# Nanobody substitutions against a nuclear transport factor 2 family protein

This site asks a binder to cover greasy and aromatic side chains while also accommodating polar amides and an acidic loop, where any group that loses its water needs a new partner. The target is a nuclear transport factor 2 family protein from the Terrabacteria group, and the binder is a nanobody. All structures and binding outcomes here are computed, and none is measured in an experiment.

Target sequence: MTPKELFDRQMEYLQAKAVDPLIDNNYNEDAELISLVGDPFVVKGSAALKTHFRNYLAQTGDFQEIVLTKVVETEDTFAVEAQVTLNQNGQIIQIGVYDAFHLQNGKIARHFTGIK

Starting nanobody: DVQLQESGGGSVQAGGSLTLSCTASGLIYQLHDMGWYRQAPGKERELIATITGGGRTKYKDSVQGRFIITRDNTGDNTKSTVTLQMNRLKPEDTAVYYCNTENVMFGIETWGQGTRVTVSS

A model of the two together, with the target as the first chain:
Amino acid sequence: MTPKELFDRQMEYLQAKAVDPLIDNNYNEDAELISLVGDPFVVKGSAALKTHFRNYLAQTGDFQEIVLTKVVETEDTFAVEAQVTLNQNGQIIQIGVYDAFHLQNGKIARHFTGIK
Amino acid sequence: DVQLQESGGGSVQAGGSLTLSCTASGLIYQLHDMGWYRQAPGKERELIATITGGGRTKYKDSVQGRFIITRDNTGDNTKSTVTLQMNRLKPEDTAVYYCNTENVMFGIETWGQGTRVTVSS
């Protein structure tokens, strides 16, 4: 699976809030999420990633629009700058995000995330 | 959704101490800043102390050195308890005190219902 194809599937899972297939299909069992939002932290492993994404997606509200403003793809990396529009109980929230996915064996081994 | 439960408060004479507590659930503690605001009668609500998920604190000048905010992230990543130790209380500290969380990614806040603190002369 190319990094682009994995990223497209990632977006489908996130918009559907499908946490179990998101982690099981897109992330290696020992994958790491490295976050630079707020105080930096690391989430490691499938179980911890599922807990993290359940809590994260419970707080996003509905994904109204995702616009990729910058894209870099290599054989094992997909990185984006994106503008995300969320609808949280009628409140429209727009945020700029940076996400980079480093693949090993066709799945995410490291996921870096931040906000503009 | 984040849920807050506040406790503590009450009446004390000037120079006394009180402890406020706030338990948040349904959060990702690393992504949520927590803090205390207060609102005195006829005044706007003001931020008095904050603490990040990593434990960094900031204080309003008027409480610096008298108030201590601490945070305990218990159980798993989904719960935090924040404590405000208020020492050497003054009548001007009389207010309703509100616990607050902010998701630092989305800027969304959750507010407690408020806890009254009365400091008599």
């Amino acid at each position: 699976m190319t990094p682009k194809e994995l990223f497209d599937r990632q977006m489908e899972y996130l918009q559907a809030k499908a946490v179990d297939p998101l982690i099981d299909n897109n992330y290696n069992e020992d994958a790491e999420l490295i976050s630079l939002v707020g105080d930096p932290f690391v989430v490691k492993g499938s179980a911890a990633l599922k807990t993290h994404f359940r809590n994260y997606l419970a707080q996003t509200g509905d994904f109204q629009e995702i616009v990729l403003t910058k894209v870099v793809e290599t054989e094992d990396t997909f990185a984006v700058e994106a503008q995300v529009t969320l609808n949280q109980n009628g409140q429209i929230i727009q945020i700029g995000v940076y996400d980079a996915f480093h693949l090993q064996n066709g799945k995410i081994a490291r996921h870096f995330t931040g906000i503009k | 959704d984040v849920q807050l439960q506040e406790s503590g408060g009450g009446s004390v004479q000037a120079g006394g101490s009180l402890t406020l507590s706030c338990t948040a659930s349904g959060l990702i503690y690393q992504l949520h800043d927590m803090g205390w605001y207060r609102q005195a009668p006829g005044k706007e609500r003001e931020l008095i102390a904050t603490i990040t998920g990593g434990g960094r604190t900031k204080y309003k000048d008027s409480v610096q050195g008298r108030f201590i905010i601490t945070r305990d992230n218990t159980g798993d990543n989904t719960k935090s308890t924040v404590t405000l130790q208020m020492n050497r209380l003054k009548p001007e500290d009389t207010a309703v005190y509100y616990c607050n969380t902010e998701n630092v990614m989305f800027g969304i806040e959750t507010w407690g219902q408020g806890t009254r603190v009365t400091v008599s002369s």

Numbering runs sequentially along each chain, without an antibody scheme. Every substitution is in the binder, and each mutant is made from and compared with the baseline, the best design up to that point.

## Glycines of CDR1 and CDR2

The first mutant is G26->D in CDR1, where the glycine backbone hydrogen-bonds to the target's helical Q59. With this substitution, the binder is predicted to bind about equally well, and the baseline stays. D26 only grazes Q59, so that bond appears dispensable.

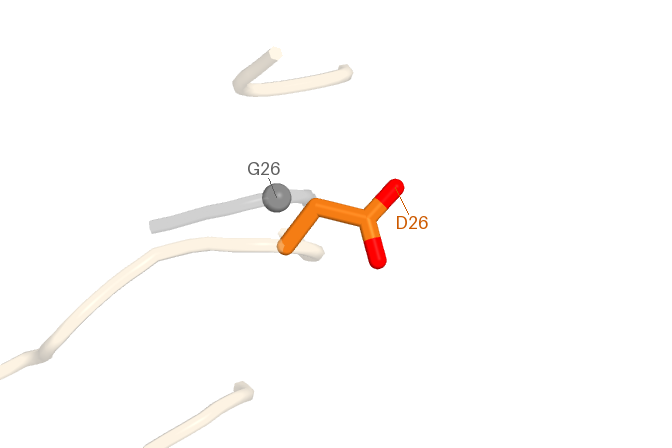
G26->D, with no target residue near enough to draw; close-ups show the old side chain in gray, the new one in orange and target residues in blue. Here and below, any dashes link polar atoms that lie close in one sampled model; the text counts only contacts that most of the models share.

G53->S alters a CDR2 glycine that hardly reaches the target's loop residue D39. Judged against the baseline, the predicted hold is firmer, and S53 is carried forward. The serine hydrogen-bonds to D39, probably helping because a small donor suits a carboxylate.

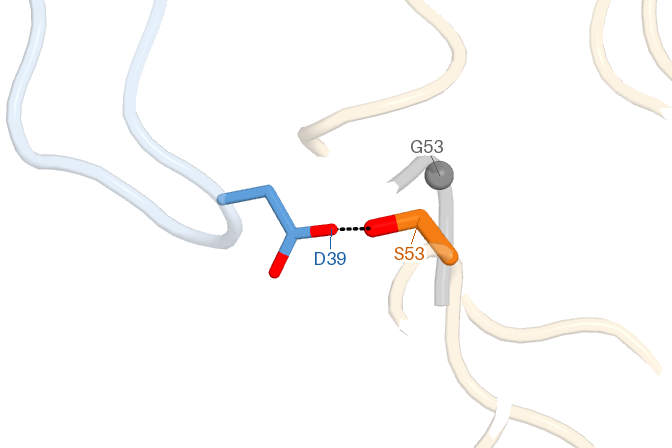
G53->S beside target D39.

The next mutant combines G54->A with M105->D. The G54 backbone hydrogen-bonds to target D39, while M105 in CDR3 lies against target V37, Y56, I95 and I115. For this pair, predicted binding is much lower, and no reliable pose emerges. A short carboxylate may be costly in that hydrophobic patch, or alanine may strain CDR2; the effects cannot be separated.

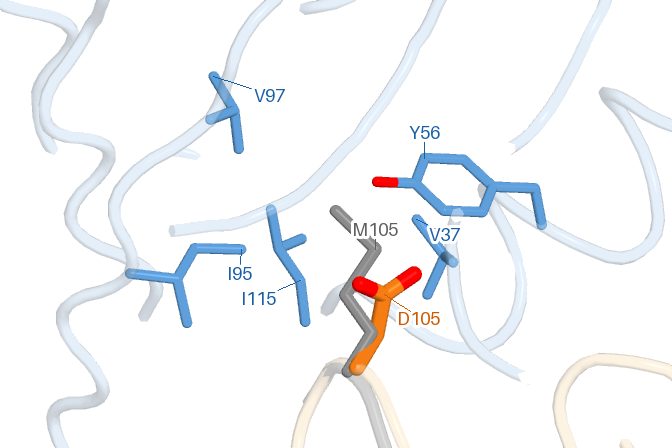
M105->D among target V37, Y56, I95, V97 and I115.

## CDR1 along the strand and helix

L31->T replaces a leucine resting on target V37 and F41. In terms of predicted binding, it is an improvement, and T31 joins the baseline. Threonine keeps the same partners, so the contacts do not explain the gain, although a compact side chain may fit more easily.

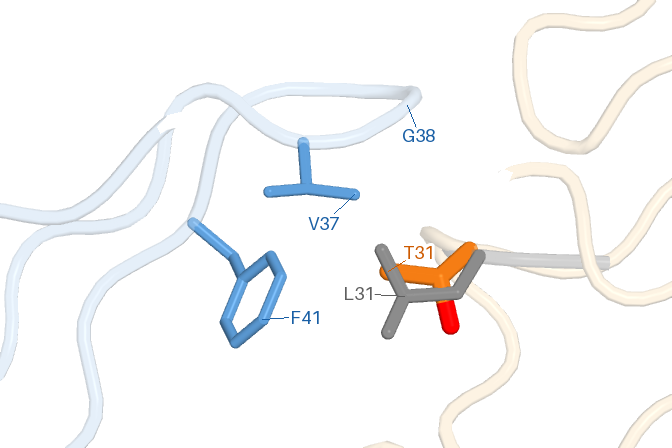
L31->T with target V37, G38 and F41.

I28->V shortens a side chain that touches target F41 and the helical H52, N55 and Y56. Here, predicted binding goes down. Valine keeps the other partners but misses Y56, suggesting that isoleucine's extra carbon provides useful reach.

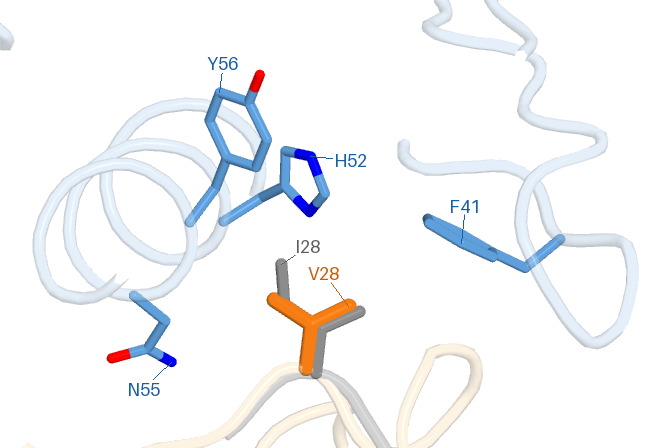
I28->V with target F41, H52, N55 and Y56.

G26->L revisits a glycine that now just brushes target N55. Following this substitution, the modelled complex is far less stable, and its pose is uncertain. Since aspartate is tolerated here, the trouble is probably leucine's bulk or greasiness rather than the loss of glycine itself.

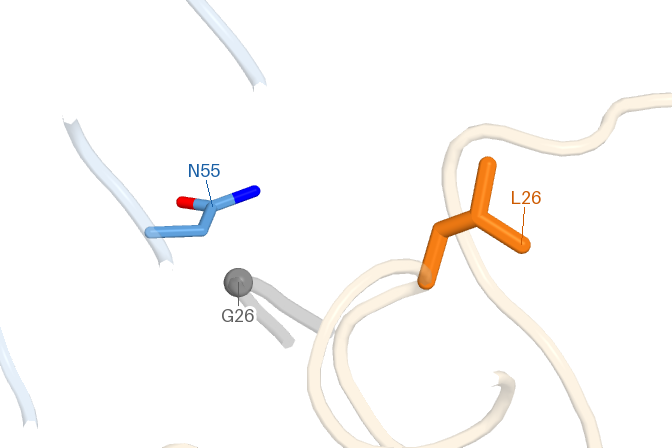
G26->L near target N55, with the mutant laid onto the earlier design's pose.

## The hydrophobic patch and its rim

M105->L replaces the methionine that spans target V37, Y56, I95 and I115. If it is made, the binder is expected to bind worse. Leucine retains the aliphatic partners but loses Y56, which suggests that a longer, unbranched chain fits better.

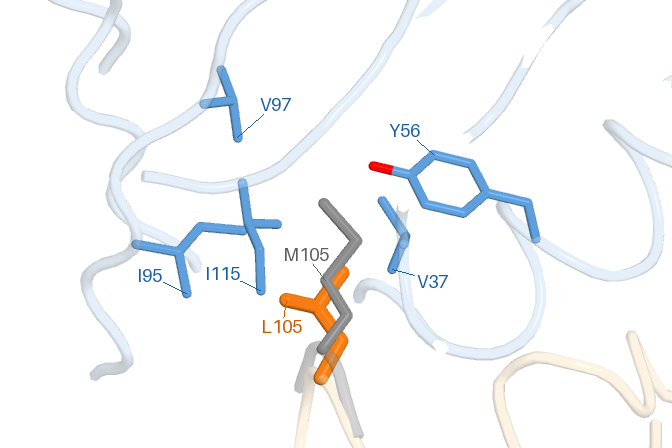
M105->L among target V37, Y56, I95, V97 and I115.

Q30->N shortens a CDR1 glutamine that lies against target D39 and F41 and shares a backbone-to-backbone hydrogen bond with D39. Against the baseline, the predicted grip is far looser. Asparagine keeps these contacts and even adds a hydrogen bond to the D39 backbone, so the contacts leave the loss unexplained.

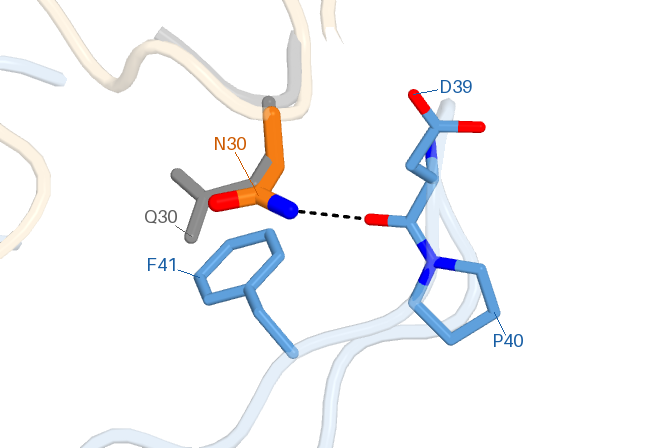
Q30->N with target D39, P40 and F41.

F106->I removes a CDR3 ring nestled among target Y56, Q59, T60, L86 and I95. For this mutant, computed binding is lower. Isoleucine touches only Q59 and I93, while the binder's I108 trades Q59 for I93. The smaller, branched side chain probably cannot fill the space that the ring occupies.

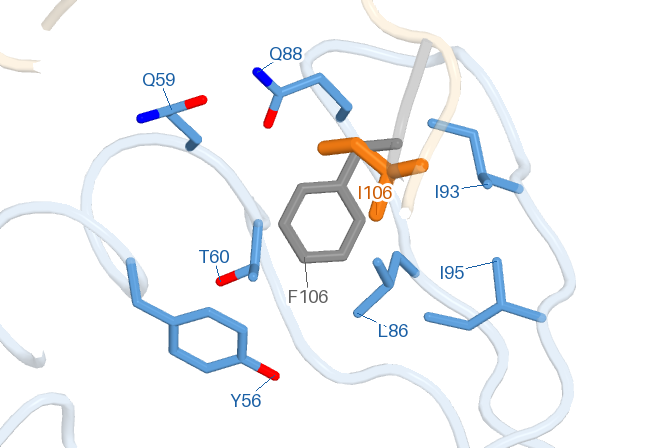
F106->I with target Y56, Q59, T60, L86, Q88, I93 and I95.

G26->E is paired with F106->Y, changing both the glycine at the fringe of target N55 and the ring between target Y56, Q59, T60, L86 and I95. In predicted binding, this is a large step backward, with no dependable pose. The tyrosine hydroxyl may lack room or a partner, but the glutamate could also be responsible.

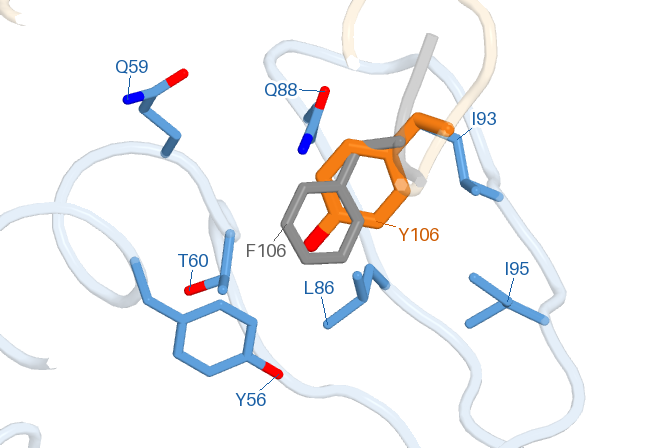
F106->Y with target Y56, Q59, T60, L86, Q88, I93 and I95.

## The target's acidic loop

S53->H and V104->I come together. S53 hydrogen-bonds to target D39, and V104 in CDR3 makes only glancing contact with target V37 and G38. With both changes, predicted binding drops sharply.

H53 scarcely meets D39, I104 settles against V37, and the pose shifts. The binder's T52 gains a hydrogen bond and its R56 a salt bridge to D39, and its I108 reaches target I93. However, binder L27 loses its backbone bond to target N55, and binder I28 leaves target F41 and H52. Added bulk at either position may lever CDR1 out of place.

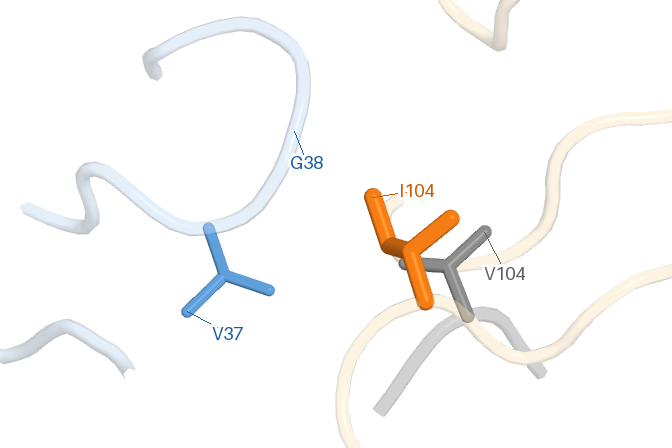
V104->I beside target V37 and G38.

G54->H with F106->H changes the glycine whose backbone bonds to target D39 and the ring that contacts target Y56, Q59, T60, L86 and I95. Following these substitutions, the complex is predicted to be much less stable and has no trustworthy pose. A polar ring may suit the greasy site poorly, or histidine may crowd CDR2; neither is tested alone.

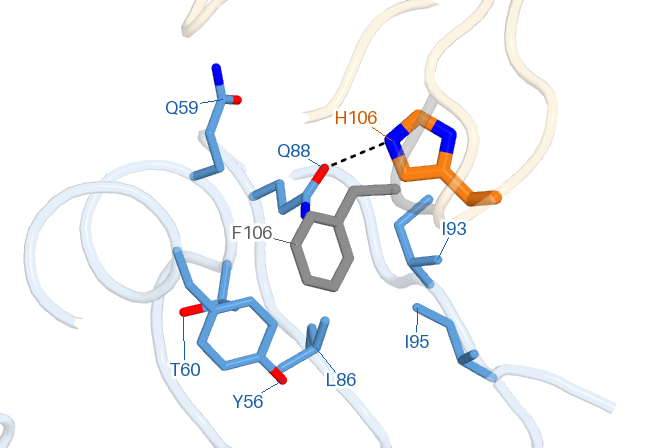
F106->H with target Y56, Q59, T60, L86, Q88, I93 and I95.

G54->F changes only that glycine, with its backbone bond to target D39. If this substitution is made, the model expects weaker binding. The ring lies against target G38, D39 and P40, but the hydrogen bond is gone. The new packing apparently fails to repay the loss of glycine's small size or backbone freedom.

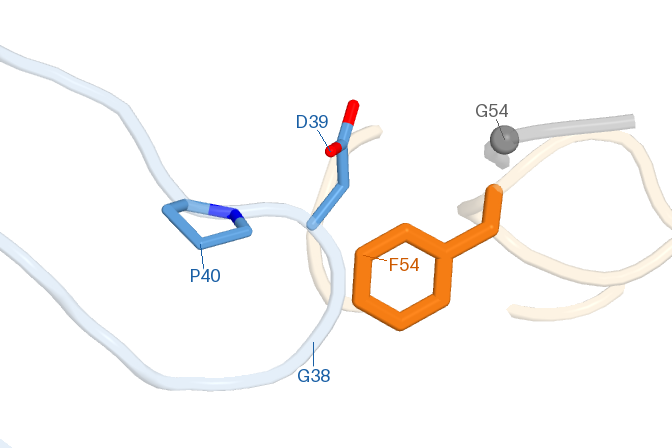
G54->F with target G38, D39 and P40.

## Central and flanking loop positions

G26->D returns alongside M105->E. The glycine skims target N55, and the methionine contacts target V37, Y56, I95 and I115. Judged against the baseline, this mutant's predicted hold is firmer, and both substitutions are carried forward.

D26 still only skims N55, whereas E105 keeps methionine's partners and adds a hydrogen bond to Y56. The binder's framework residue D1 now touches target A58 and hydrogen-bonds to Q59, while binder G54 loses its bond to D39. Glutamate plausibly offers an unbranched stem for packing and a polar tip for the tyrosine hydroxyl, a combination that leucine and the shorter aspartate lack. G26->D alone is neutral on the starting design, which points toward E105, but E105 is never tested separately.

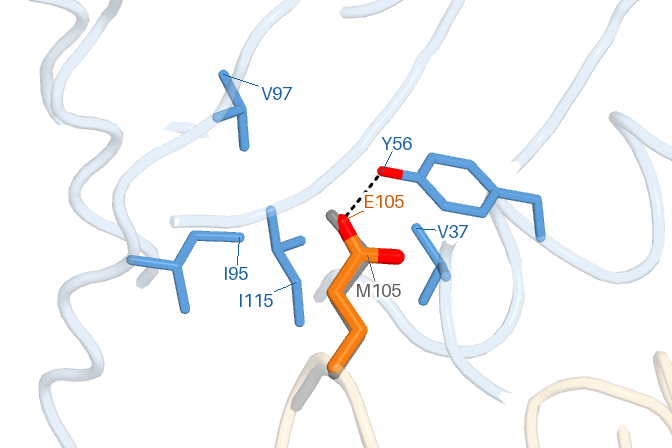
M105->E among target V37, Y56, I95, V97 and I115.

L27->F alters a CDR1 residue whose backbone hydrogen-bonds to target N55. For this mutant, computed binding is steady, and the baseline stays. The bond survives, although binder D1 loses contact with target A58. An interaction made through the backbone probably depends little on the side chain.

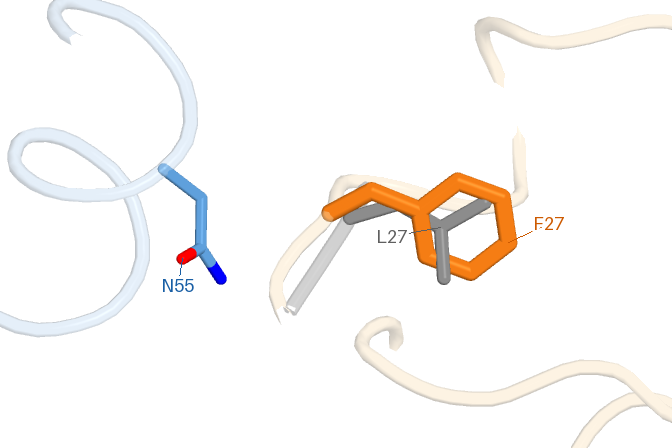
L27->F beside target N55.

G54->L replaces a glycine that now has only marginal contact with target D39. In terms of predicted binding, it is a major step backward, and the model cannot place the binder with confidence. Every replacement tried here fares poorly, alone or paired, so glycine may serve the loop's shape even without its hydrogen bond.

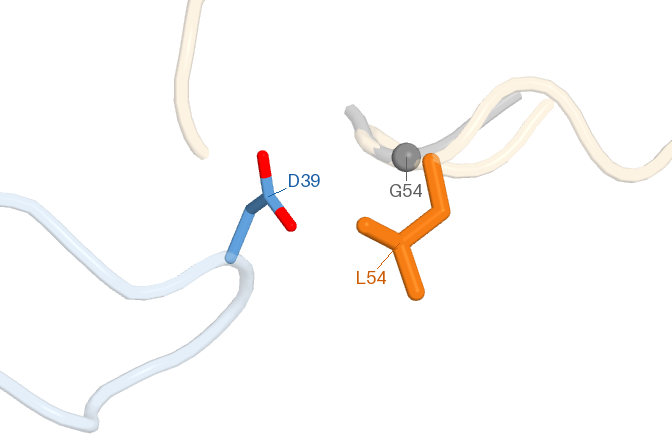
G54->L near target D39, with the mutant laid onto the earlier design's pose.

T31->M lengthens the residue seated on target V37 and F41. Here, predicted binding falls steeply, and no convincing pose is found. Together with threonine's advantage over leucine, this suggests limited room at position 31.

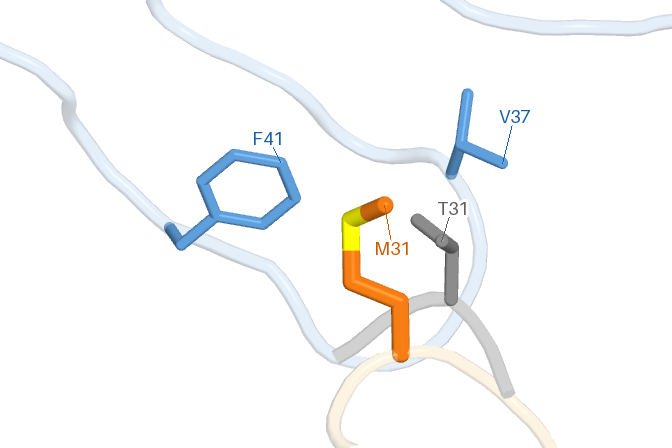
T31->M near target V37 and F41, with the mutant laid onto the earlier design's pose.

Q30->M replaces the glutamine that rests on target D39 and F41 and pairs with the D39 backbone. Following this substitution, the modelled complex is far less stable. Methionine keeps the backbone bond and F41 but no longer packs against D39. Binder S53 and G54 regain hydrogen bonds to D39, while binder D1 leaves target A58. Given the asparagine result, both glutamine's length and its amide may matter, though the contacts do not account for so large a loss.

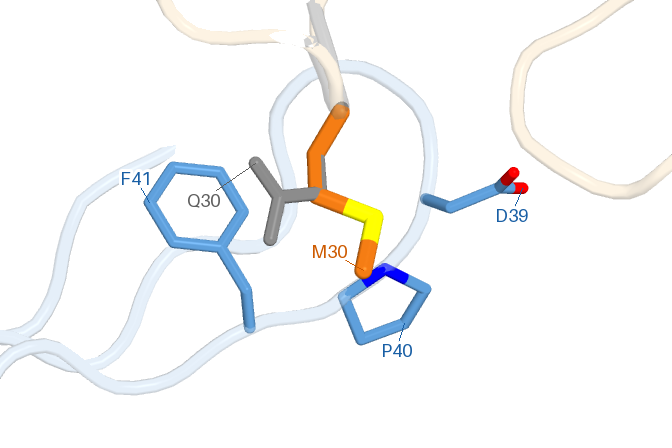
Q30->M with target D39, P40 and F41.

## The assembled interface

The best design carries G26->D, L31->T, G53->S and M105->E. It is predicted to bind far better than the starting nanobody, with a confidently modelled interface.

Final nanobody: DVQLQESGGGSVQAGGSLTLSCTASDLIYQTHDMGWYRQAPGKERELIATITSGGRTKYKDSVQGRFIITRDNTGDNTKSTVTLQMNRLKPEDTAVYYCNTENVEFGIETWGQGTRVTVSS

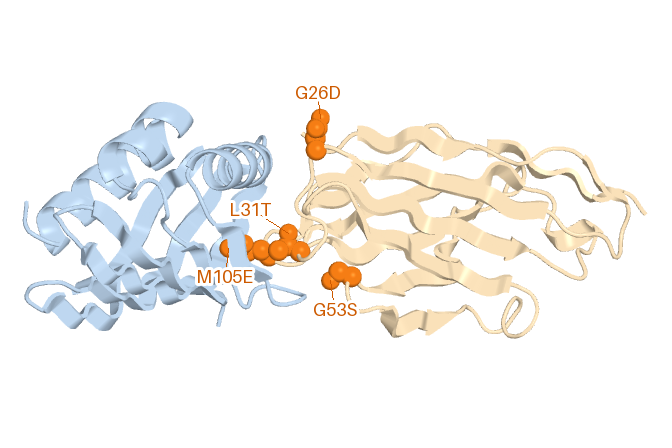
The whole final complex, with the target in pale blue, the binder in pale orange and side chains that differ from the start as orange spheres.

The predictions favor an interface carried by CDR1 and CDR3. In CDR3, they favor phenylalanine at 106 to fill the space among target Y56, Q59, T60, L86 and I95. Position 105 appears to need a long, unbranched chain that reaches Y56, with glutamate offering a hydrogen bond as well. In CDR1, the preferences are isoleucine at 28 against the target's helix and F41, glutamine at 30 beside D39, and compact threonine at 31 over V37 and F41.

Around this core, binder D1, H32 and N103 hydrogen-bond to target Q59, binder I108 lies against Q59 and Q88, and the backbone of binder L27 bonds to N55. These side chains are untested, apart from position 27, which also accepts phenylalanine. Position 26 takes glycine or aspartate. In CDR2, the predictions favor glycine at 54 and serine at 53, although the serine's bond to D39 does not persist in the final model.

They argue against bulk at binder positions 26, 31 and 54, replacing Q30 or F106, and shortening residues 28 and 105 so that they miss target Y56. New contacts with the acidic loop do not by themselves improve predicted binding, and appear a poor trade when CDR1 loses its seat.